The target was the ribonuclease P protein component from the Patescibacteria group, possibly a single domain of it.

Target sequence: MLPRVNRLNKQKDFEAVFSRGKLKQDSFLLVRGLPNTYEFSRFGFIVSTRVSKKAVARNRLRRQMSEIIRINLKRIKKGFDIVLAARAKLVGVSYKEMEDVLLGLLKNMNIYV

Starting binder sequence: QNMTAEQLKKLVKAFLKFVAEVIEQSGGNAEEVKEKFEKIKKEYEEAEDDDYEKYKKLFEKLKDLLEEVADASDQ

Modelled complex:
């Protein structure tokens, strides 16, 4: 589970990322990142009912993405607020595939080292 | 405390910008998605400033549309 300081959960924080962030996407994920003023990065997750109608499945996706971020925090640049939106193709992929896609997008944004 | 209608309106406005950029980055290939977006944008512009429930519904529609754009780009 992500440490509390690395969680983007306030409306105002999402608003800033939506308004001014930079966007990258592929078949599995949309990622939008915005520089912040902290010594840590913060992550928010969007999984709509269009991805899965089952709340349990959506919560599992959020937990899986969150776990990937937690394990790789030291390789992710500090000082960014990041929103990840899951696409339907992410349902049912292996943890390894999800990790590769997620970190690949962060690398394309120059946030992953 | 609960989010005010004004705060939610600002969030929806920011999210509209985000979804618009996702549509544009997808190359504008999904005409149905663009039409839905324009309808949501019009509803946002017509909503009264204190209409919390309208802004809440628009936010949910935008979340669904964001995923729909992502699905269309897979085509």
């Amino acid at each position: 589970m992500l440490p509390r300081v690395n969680r983007l959960n306030k409306q105002k924080d999402f608003e800033a990322v939506f308004s001014r962030g930079k966007l990258k996407q592929d078949s599995f994920l949309l990622v939008r990142g915005l520089p912040n003023t902290y010594e840590f990065s913060r992550f928010g997750f969007i999984v709509s009912t269009r991805v899965s109608k089952k709340a349990v499945a959506r919560n599992r996706l959020r937990r899986q993405m969150s776990e990937i971020i937690r394990i790789n925090l030291k390789r992710i640049k500090k000082g960014f607020d990041i929103v990840l939106a899951a696409r339907a193709k992410l349902v049912g992929v292996s943890y390894k595939e999800m990790e590769d896609v997620l970190l690949g997008l962060l690398k394309n944004m120059n946030i992953y080292v | 405390q609960n989010m005010t209608a004004e705060q939610l309106k600002k969030l929806v406005k920011a999210f509209l910008k985000f979804v618009a950029e996702v549509i544009e980055q997808s190359g504008g290939n999904a005409e149905e998605v663009k039409e839905k977006f324009e309808k949501i944008k019009k509803e946002y512009e017509e909503a009264e400033d204190d209409d919390y429930e309208k802004y809440k519904k628009l936010f949910e529609k935008l979340k669904d549309l964001l995923e729909e754009v992502a699905d269309a780009s897979d085509q």

All structures and binding effects here were model predictions, and experiments might show otherwise.

## Mutant 1: K10->I/L66->A

Binder K10, in helix 1, grazed target E15, while L66, in helix 3, rested against target L30. The predicted effect of K10->I/L66->A was to reduce binding. The mutant could not be placed reliably on the target, and the starting sequence remained the working design. Removing a positive charge near a glutamate or shrinking a hydrophobic contact could each have been responsible.

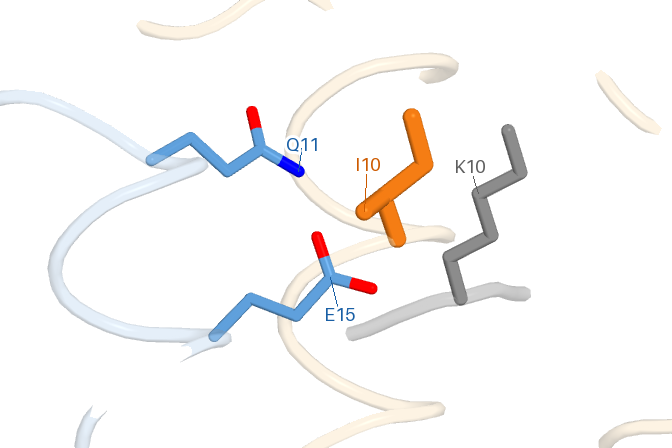
K10->I beside target Q11 and E15, with the old side chain gray, the new one orange and target residues blue, as in all close-ups. In every panel, a dashed line is a polar contact in that particular model; the discussion ignores those that don't recur across predictions.

## Mutant 2: A20->L/S73->L

Binder A20, in helix 1, had no lasting contact with the target, and S73, in helix 3, only brushed target Q25 and R87. A20->L/S73->L pushed predicted binding neither up nor down and was not kept. L20 stayed clear of the target, and L73 just reached Q25. Binder D71 gained a salt bridge to target R87, while L11 and V22 lost some packing. Neither leucine seemed to find much surface to cover.

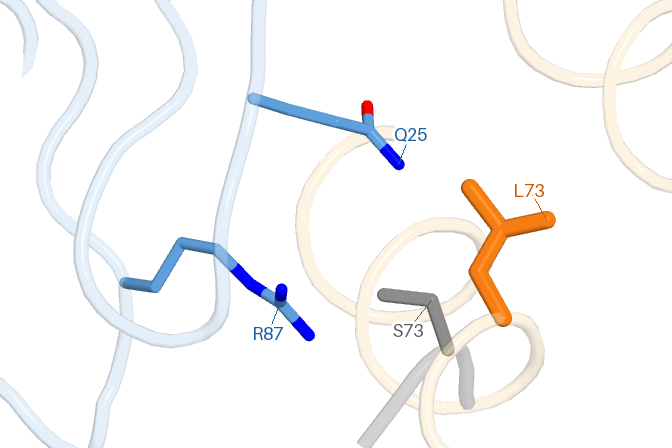
S73->L with target Q25 and R87.

## Mutant 3: Q25->K/F59->Y

Binder Q25, in helix 1, lay against target L23 and hydrogen-bonded to the target's own Q25. Binder F59, in helix 3, made glancing contact with target F18. Under Q25->K/F59->Y, the modelled interaction was favoured, and this became the working design. K25 only skimmed L23, and Y59 remained at the fringe of target F18. Binder F15 and V22 lost their packing against target I46 and L23, respectively. These contacts did not explain the gain.

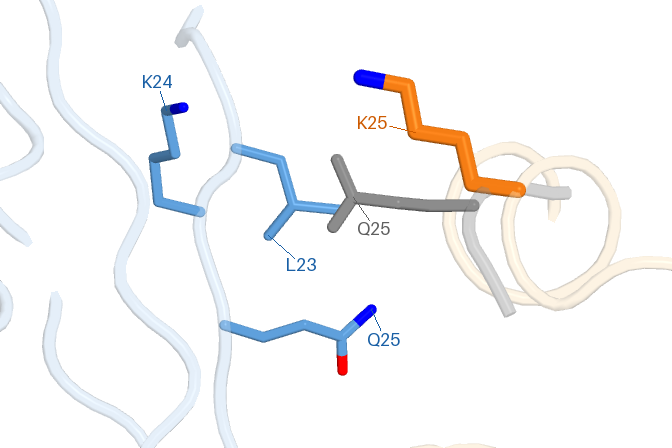
Binder Q25->K with target L23, K24 and Q25.

## Mutant 4: F15->Y/E67->R

Binder F15, in helix 1, sat against target F18. Binder E67, in helix 3, lay along target R50, V51 and R87 and hydrogen-bonded to the backbone of A88. Against the working design, F15->Y/E67->R was predicted to be a much poorer binder. No dependable complex emerged, and it was discarded. An arginine next to two target arginines would plausibly be repelled, though a tyrosine hydroxyl on a hydrophobic patch might also have been costly.

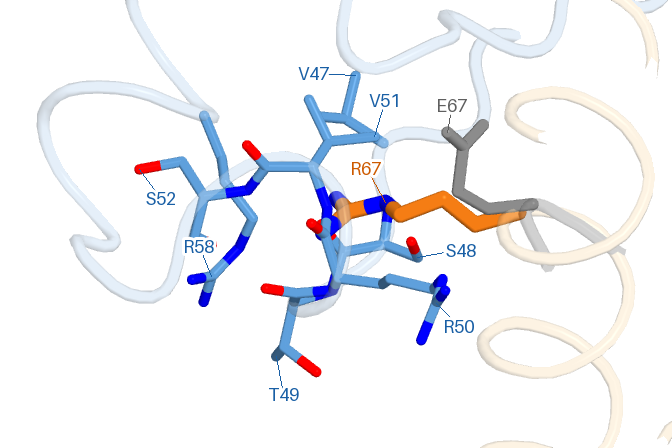
E67->R laid onto the earlier design's pose, with target residues including S48, R50, V51 and R58.

## Mutant 5: K10->R/S73->M

Binder K10 lightly touched target Q11 and E15, and S73 now had no consistent partner. What K10->R/S73->M did, in the model, was boost binding, and both mutations were carried forward. R10 formed a salt bridge with target E15, and M73 settled against target Q25. Arginine's broad charged group suits a carboxylate, and flexible methionine may have reached Q25 more easily than leucine had. Either new contact could have supplied the gain.

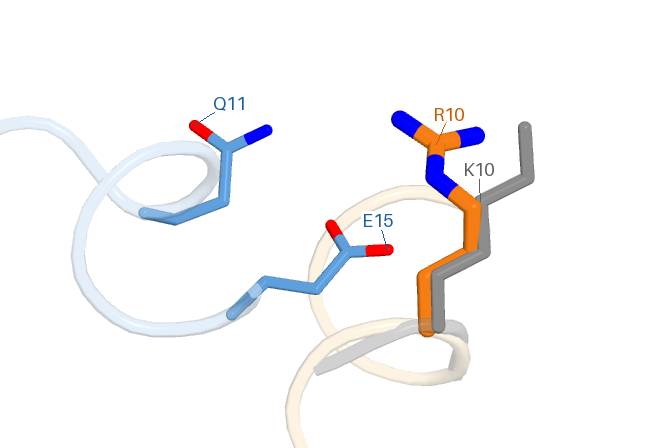
K10->R with target Q11 and E15.

## Mutant 6: E21->D/E67->I

Binder E21, in helix 1, formed a salt bridge with target R32, and E67 still lay along target R50, V51 and R87, bonded to the A88 backbone. E21->D/E67->I pushed predicted binding sharply upward, giving a new working design.

The shorter D21 kept the salt bridge and also packed against R32. I67 gave up the hydrogen bond but retained the other neighbours. Binder F15 regained target I46, and K17 lay against target S19, though also near the like charge of R32. Isoleucine probably suited V51 and the nonpolar stems of the arginines, while aspartate may have allowed a closer fit. Their separate contributions were unknown.

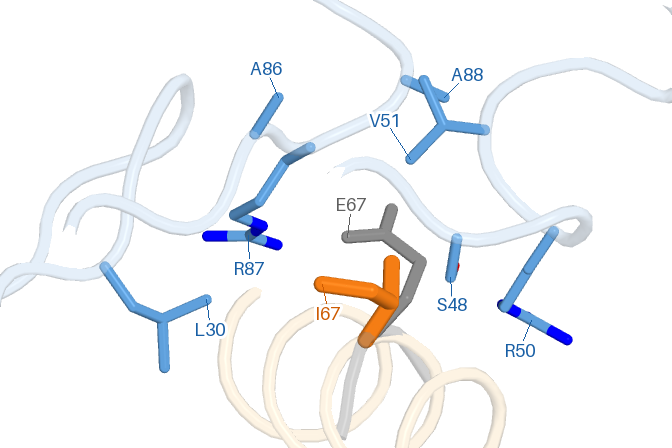
E67->I with target residues including L30, R50, V51, R87 and A88.

## Mutant 7: T4->S/K61->Q

Neither binder T4, in the loop before helix 1, nor K61, in helix 3, had a regular partner on the target. Under T4->S/K61->Q, the computed interaction was essentially unaffected, and the working design stood. S4 and Q61 likewise stayed out of contact, as might be expected of mild substitutions away from the interface.

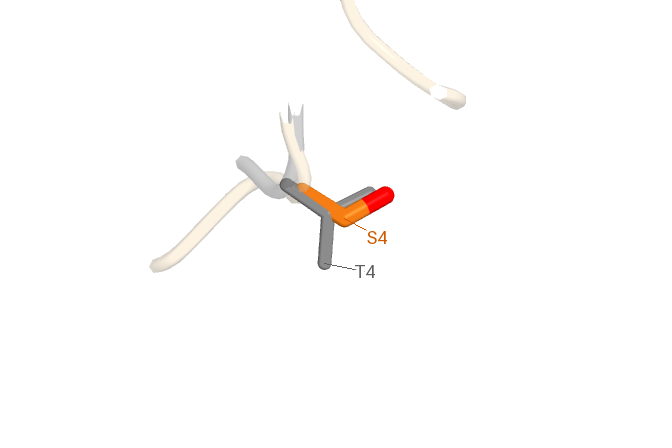
T4->S, with no target residue near enough to be drawn.

## Mutant 8: E6->L/K17->I

In helix 1, binder E6 had no stable target contact, while K17 rested on target S19 close to the positive R32. E6->L/K17->I was predicted to leave the binder about as good as before and was not adopted. L6 found no partner, and I17 kept S19 without the charge conflict. However, binder D21 no longer packed against R32, and K25 lost a hydrogen bond it had by then formed with the target L23 backbone. Those losses may have offset any relief from repulsion.

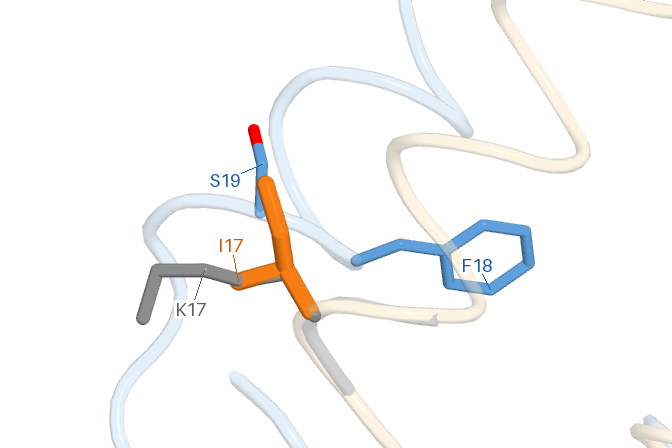
K17->I with target F18 and S19.

## Mutant 9: F15->L/K17->I

Binder F15 spanned target F18 and I46, and K17 lay on target S19 near R32. The predicted effect of F15->L/K17->I was to leave binding much as it was, so the working design was retained. L15 held target F18 but not I46. I17 kept S19, and binder D21 and K25 lost the same contacts as in mutant 8. Since both mutants carried I17 and fared alike, leucine appeared to be an adequate replacement for F15.

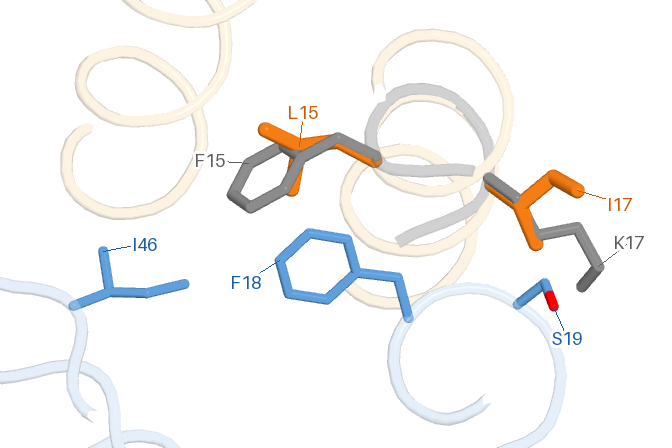
K17->I and F15->L with target F18, S19 and I46.

## Mutant 10: F18->V/I67->T

Binder F18, in helix 1, lay against the target's F18 and R32, while I67 covered target R50, V51 and R87. F18->V/I67->T drove predicted binding steeply downward and was set aside. The model found no convincing arrangement of the complex. Valine removed a broad ring able to pack with both an aromatic and an arginine, and threonine made position 67 smaller and more polar. Either loss of nonpolar surface might have been decisive.

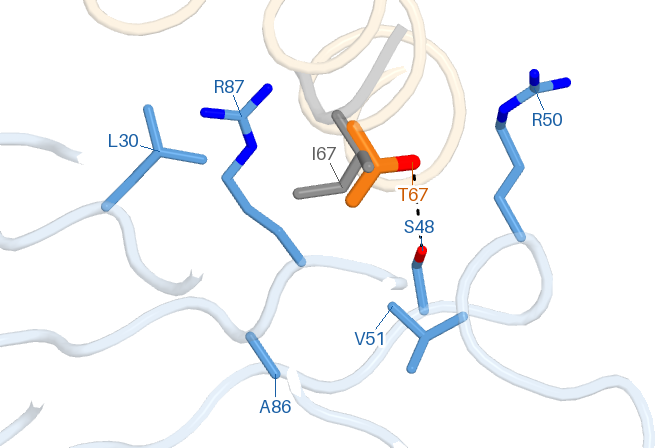
I67->T with target residues including L30, R50, V51 and R87.

## Mutant 11: L11->K/F15->M

Binder L11, in helix 1, nestled among target Q11, F14, E15 and F18, and F15 touched target F18 and I46 one turn along. Under L11->K/F15->M, the modelled interaction was strongly disfavoured, and the mutant was dropped. K11 retained only the two phenylalanines, M15 only target F18, and binder V22 slipped off target L30. Because leucine at 15 had lost I46 harmlessly, the charge placed against aromatic rings at 11 was the likelier cause, although it was not tested alone.

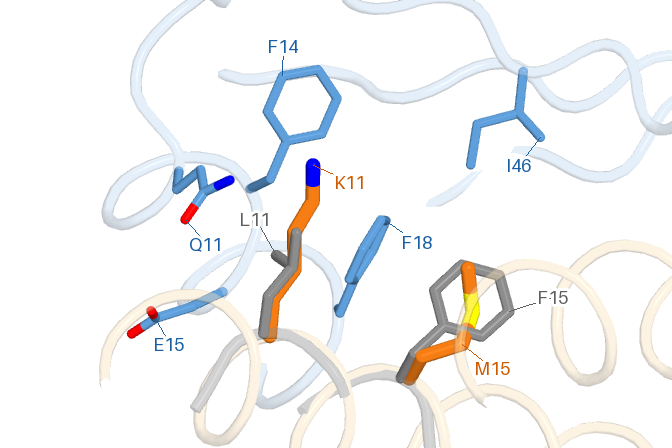
L11->K and F15->M with target Q11, F14, E15, F18 and I46.

## Mutant 12: F15->V/E68->F

Binder F15 contacted target F18 and I46, while E68, in helix 3, both packed against target R50 and formed a salt bridge with it. F15->V/E68->F was predicted to make a poorer binder than the working design, which stayed in place. V15 reached only target F18, F68 lay on R50 without a charge to pair with it, and binder V22 lost target L30. The missing salt bridge may have mattered, as may valine's small size and weak preference for helices.

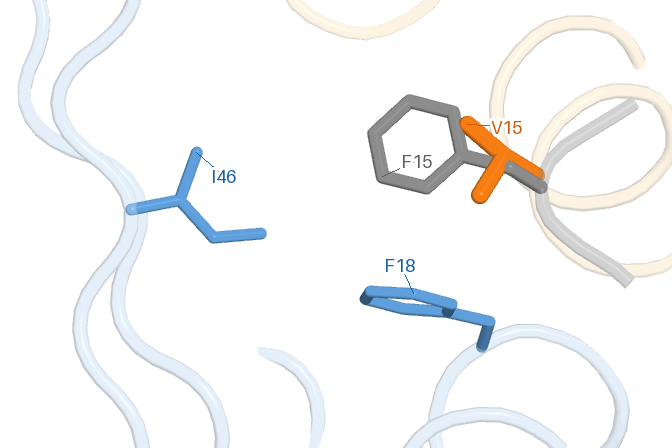
F15->V with target F18 and I46.

## Mutant 13: F15->L/I67->V

Binder F15 again started against target F18 and I46, and I67 against target R50, V51 and R87. What F15->L/I67->V did, by prediction, was leave binding roughly unchanged, and it was not taken forward. L15 kept target F18, and V67 kept R50 and V51. Packing from these positions onto I46 and R87 thus seemed dispensable. Valine's acceptability also hinted that the similarly sized threonine in mutant 10 had been too polar, unless F18->V had caused that whole decline.

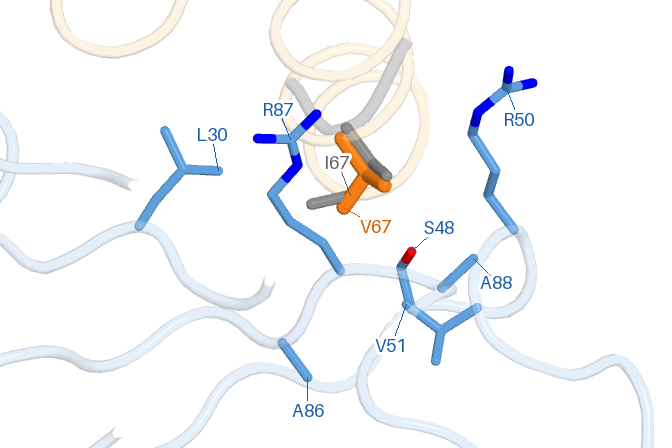
I67->V with target residues including L30, R50, V51 and R87.

## Mutant 14: K17->R/D21->S

Binder K17 rested on target S19 near R32, the arginine with which D21 packed and formed a salt bridge. K17->R/D21->S pushed computed binding downward and was not retained. R17 only grazed S19, and S21 offered R32 just a hydrogen bond. Binder K25 lost its bond to the target L23 backbone, and Y59 lost packing it had acquired against target F18. A neutral hydroxyl was probably a weak substitute for the carboxylate, though R17 may have contributed.

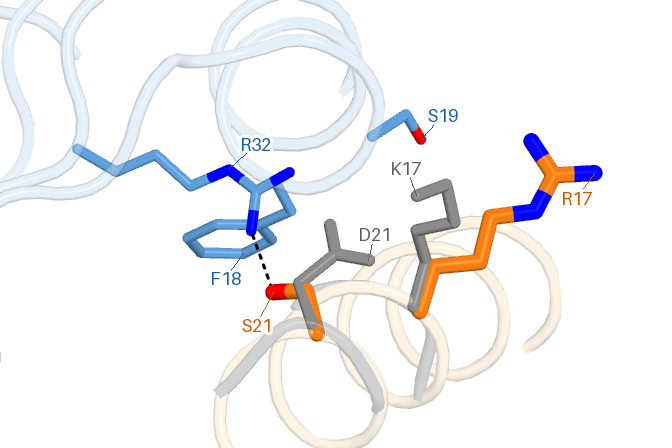
D21->S and K17->R with target F18, S19 and R32.

## Mutant 15: V22->K/K25->F

In helix 1, binder V22 sat against target L23 and L30, and K25 hydrogen-bonded to the L23 backbone. Under V22->K/K25->F, the predicted interaction was disfavoured, leaving the working design unchanged. K22 still touched both leucines and added a hydrogen bond to target Q25, but F25 made no lasting contact. The new bond perhaps failed to repay the cost of putting a charge beside two leucines, or of losing the lysine at 25.

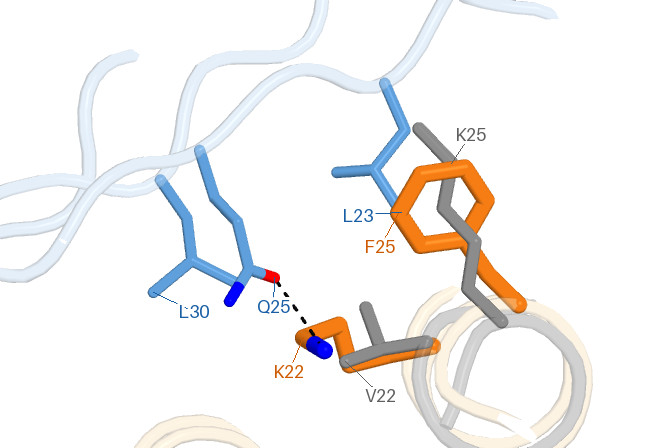
Binder V22->K and K25->F with target L23, Q25 and L30.

## Mutant 16: L11->S/D64->W

Binder L11 packed among target Q11, F14, E15 and F18. Binder D64, in helix 3, hydrogen-bonded to target S48 and T49 and to the backbone of T49 and R50, and also lay against R50. L11->S/D64->W was predicted to yield a far poorer binder and was discarded. No trustworthy binding position was found. Serine was presumably too small and polar to replace the leucine, and bulky tryptophan could hardly reproduce the aspartate's bonds to the loop. Either might have sufficed.

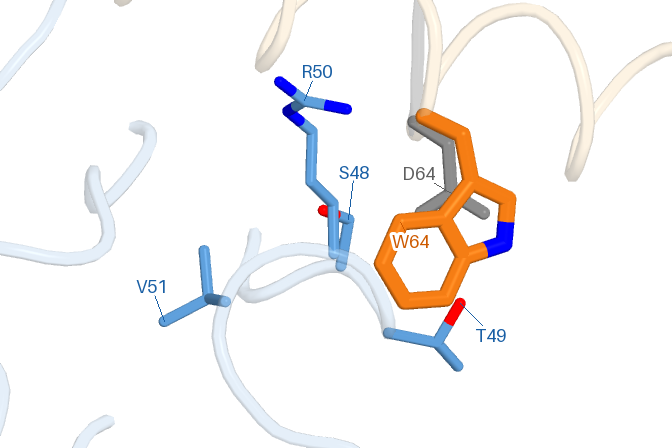
D64->W laid onto the earlier design's pose, with target S48, T49, R50 and V51.

## Mutant 17: K17->F/V22->P

Binder K17 lay on target S19 near R32, and V22 on target L23 and L30. The modelled effect of K17->F/V22->P was to reduce binding, and neither mutation was kept. F17 held S19, but P22 touched only L23. Binder D21 lost its packing on R32 and K25 its backbone bond, changes that had been tolerated with I17. Proline, which lacks the backbone hydrogen that a helix needs, was therefore the more probable cause.

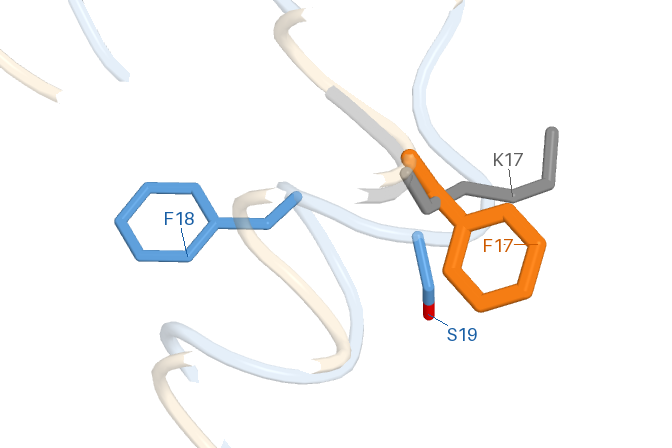
K17->F with target F18 and S19.

## What the predictions favoured

The best design was mutant 6, which carried K10->R/E21->D/Q25->K/F59->Y/E67->I/S73->M. It was predicted to bind far better than the starting design, through a confidently modelled interface.

Final binder sequence: QNMTAEQLKRLVKAFLKFVADVIEKSGGNAEEVKEKFEKIKKEYEEAEDDDYEKYKKLYEKLKDLLIEVADAMDQ

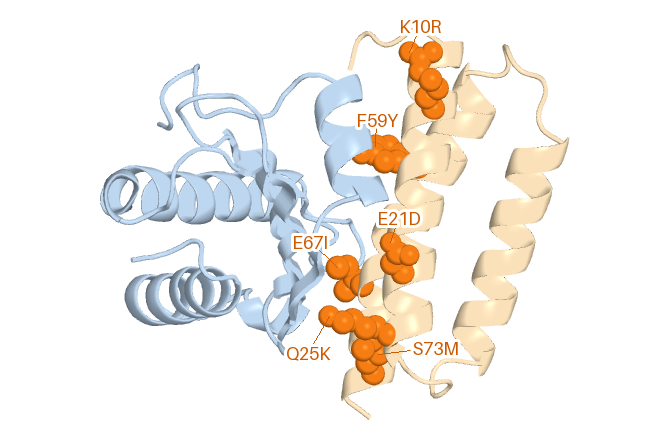
The whole final complex, with the target pale blue, the binder pale orange and side chains that differ from the start as orange spheres.

The predictions favoured hydrophobic side chains along the binder's contact face: leucine at 11, phenylalanine or leucine at 15 and phenylalanine at 18 around target F18, with V22 and L66 against target L30. Isoleucine or valine suited position 67, beside target R50 and V51.

Around these, the favoured design matched the target's charges. Binder R10 paired with target E15, D21 with R32, and E68, D71 and D74 with R50 or R87, while D64 hydrogen-bonded to the target loop from S48 to R50. Binder K25, Y59 and M73 added peripheral contacts. The substitutions tried at 4, 6, 20 and 61, and isoleucine at 17, made little apparent difference.

Because mutations came in pairs, the warnings were inferences. The predictions argued against charged or polar residues at 11 and 22, proline in helix 1, markedly smaller side chains at 15, 18 and 66, arginine or threonine at 67, and removal of the carboxylates at 21, 64 and 68.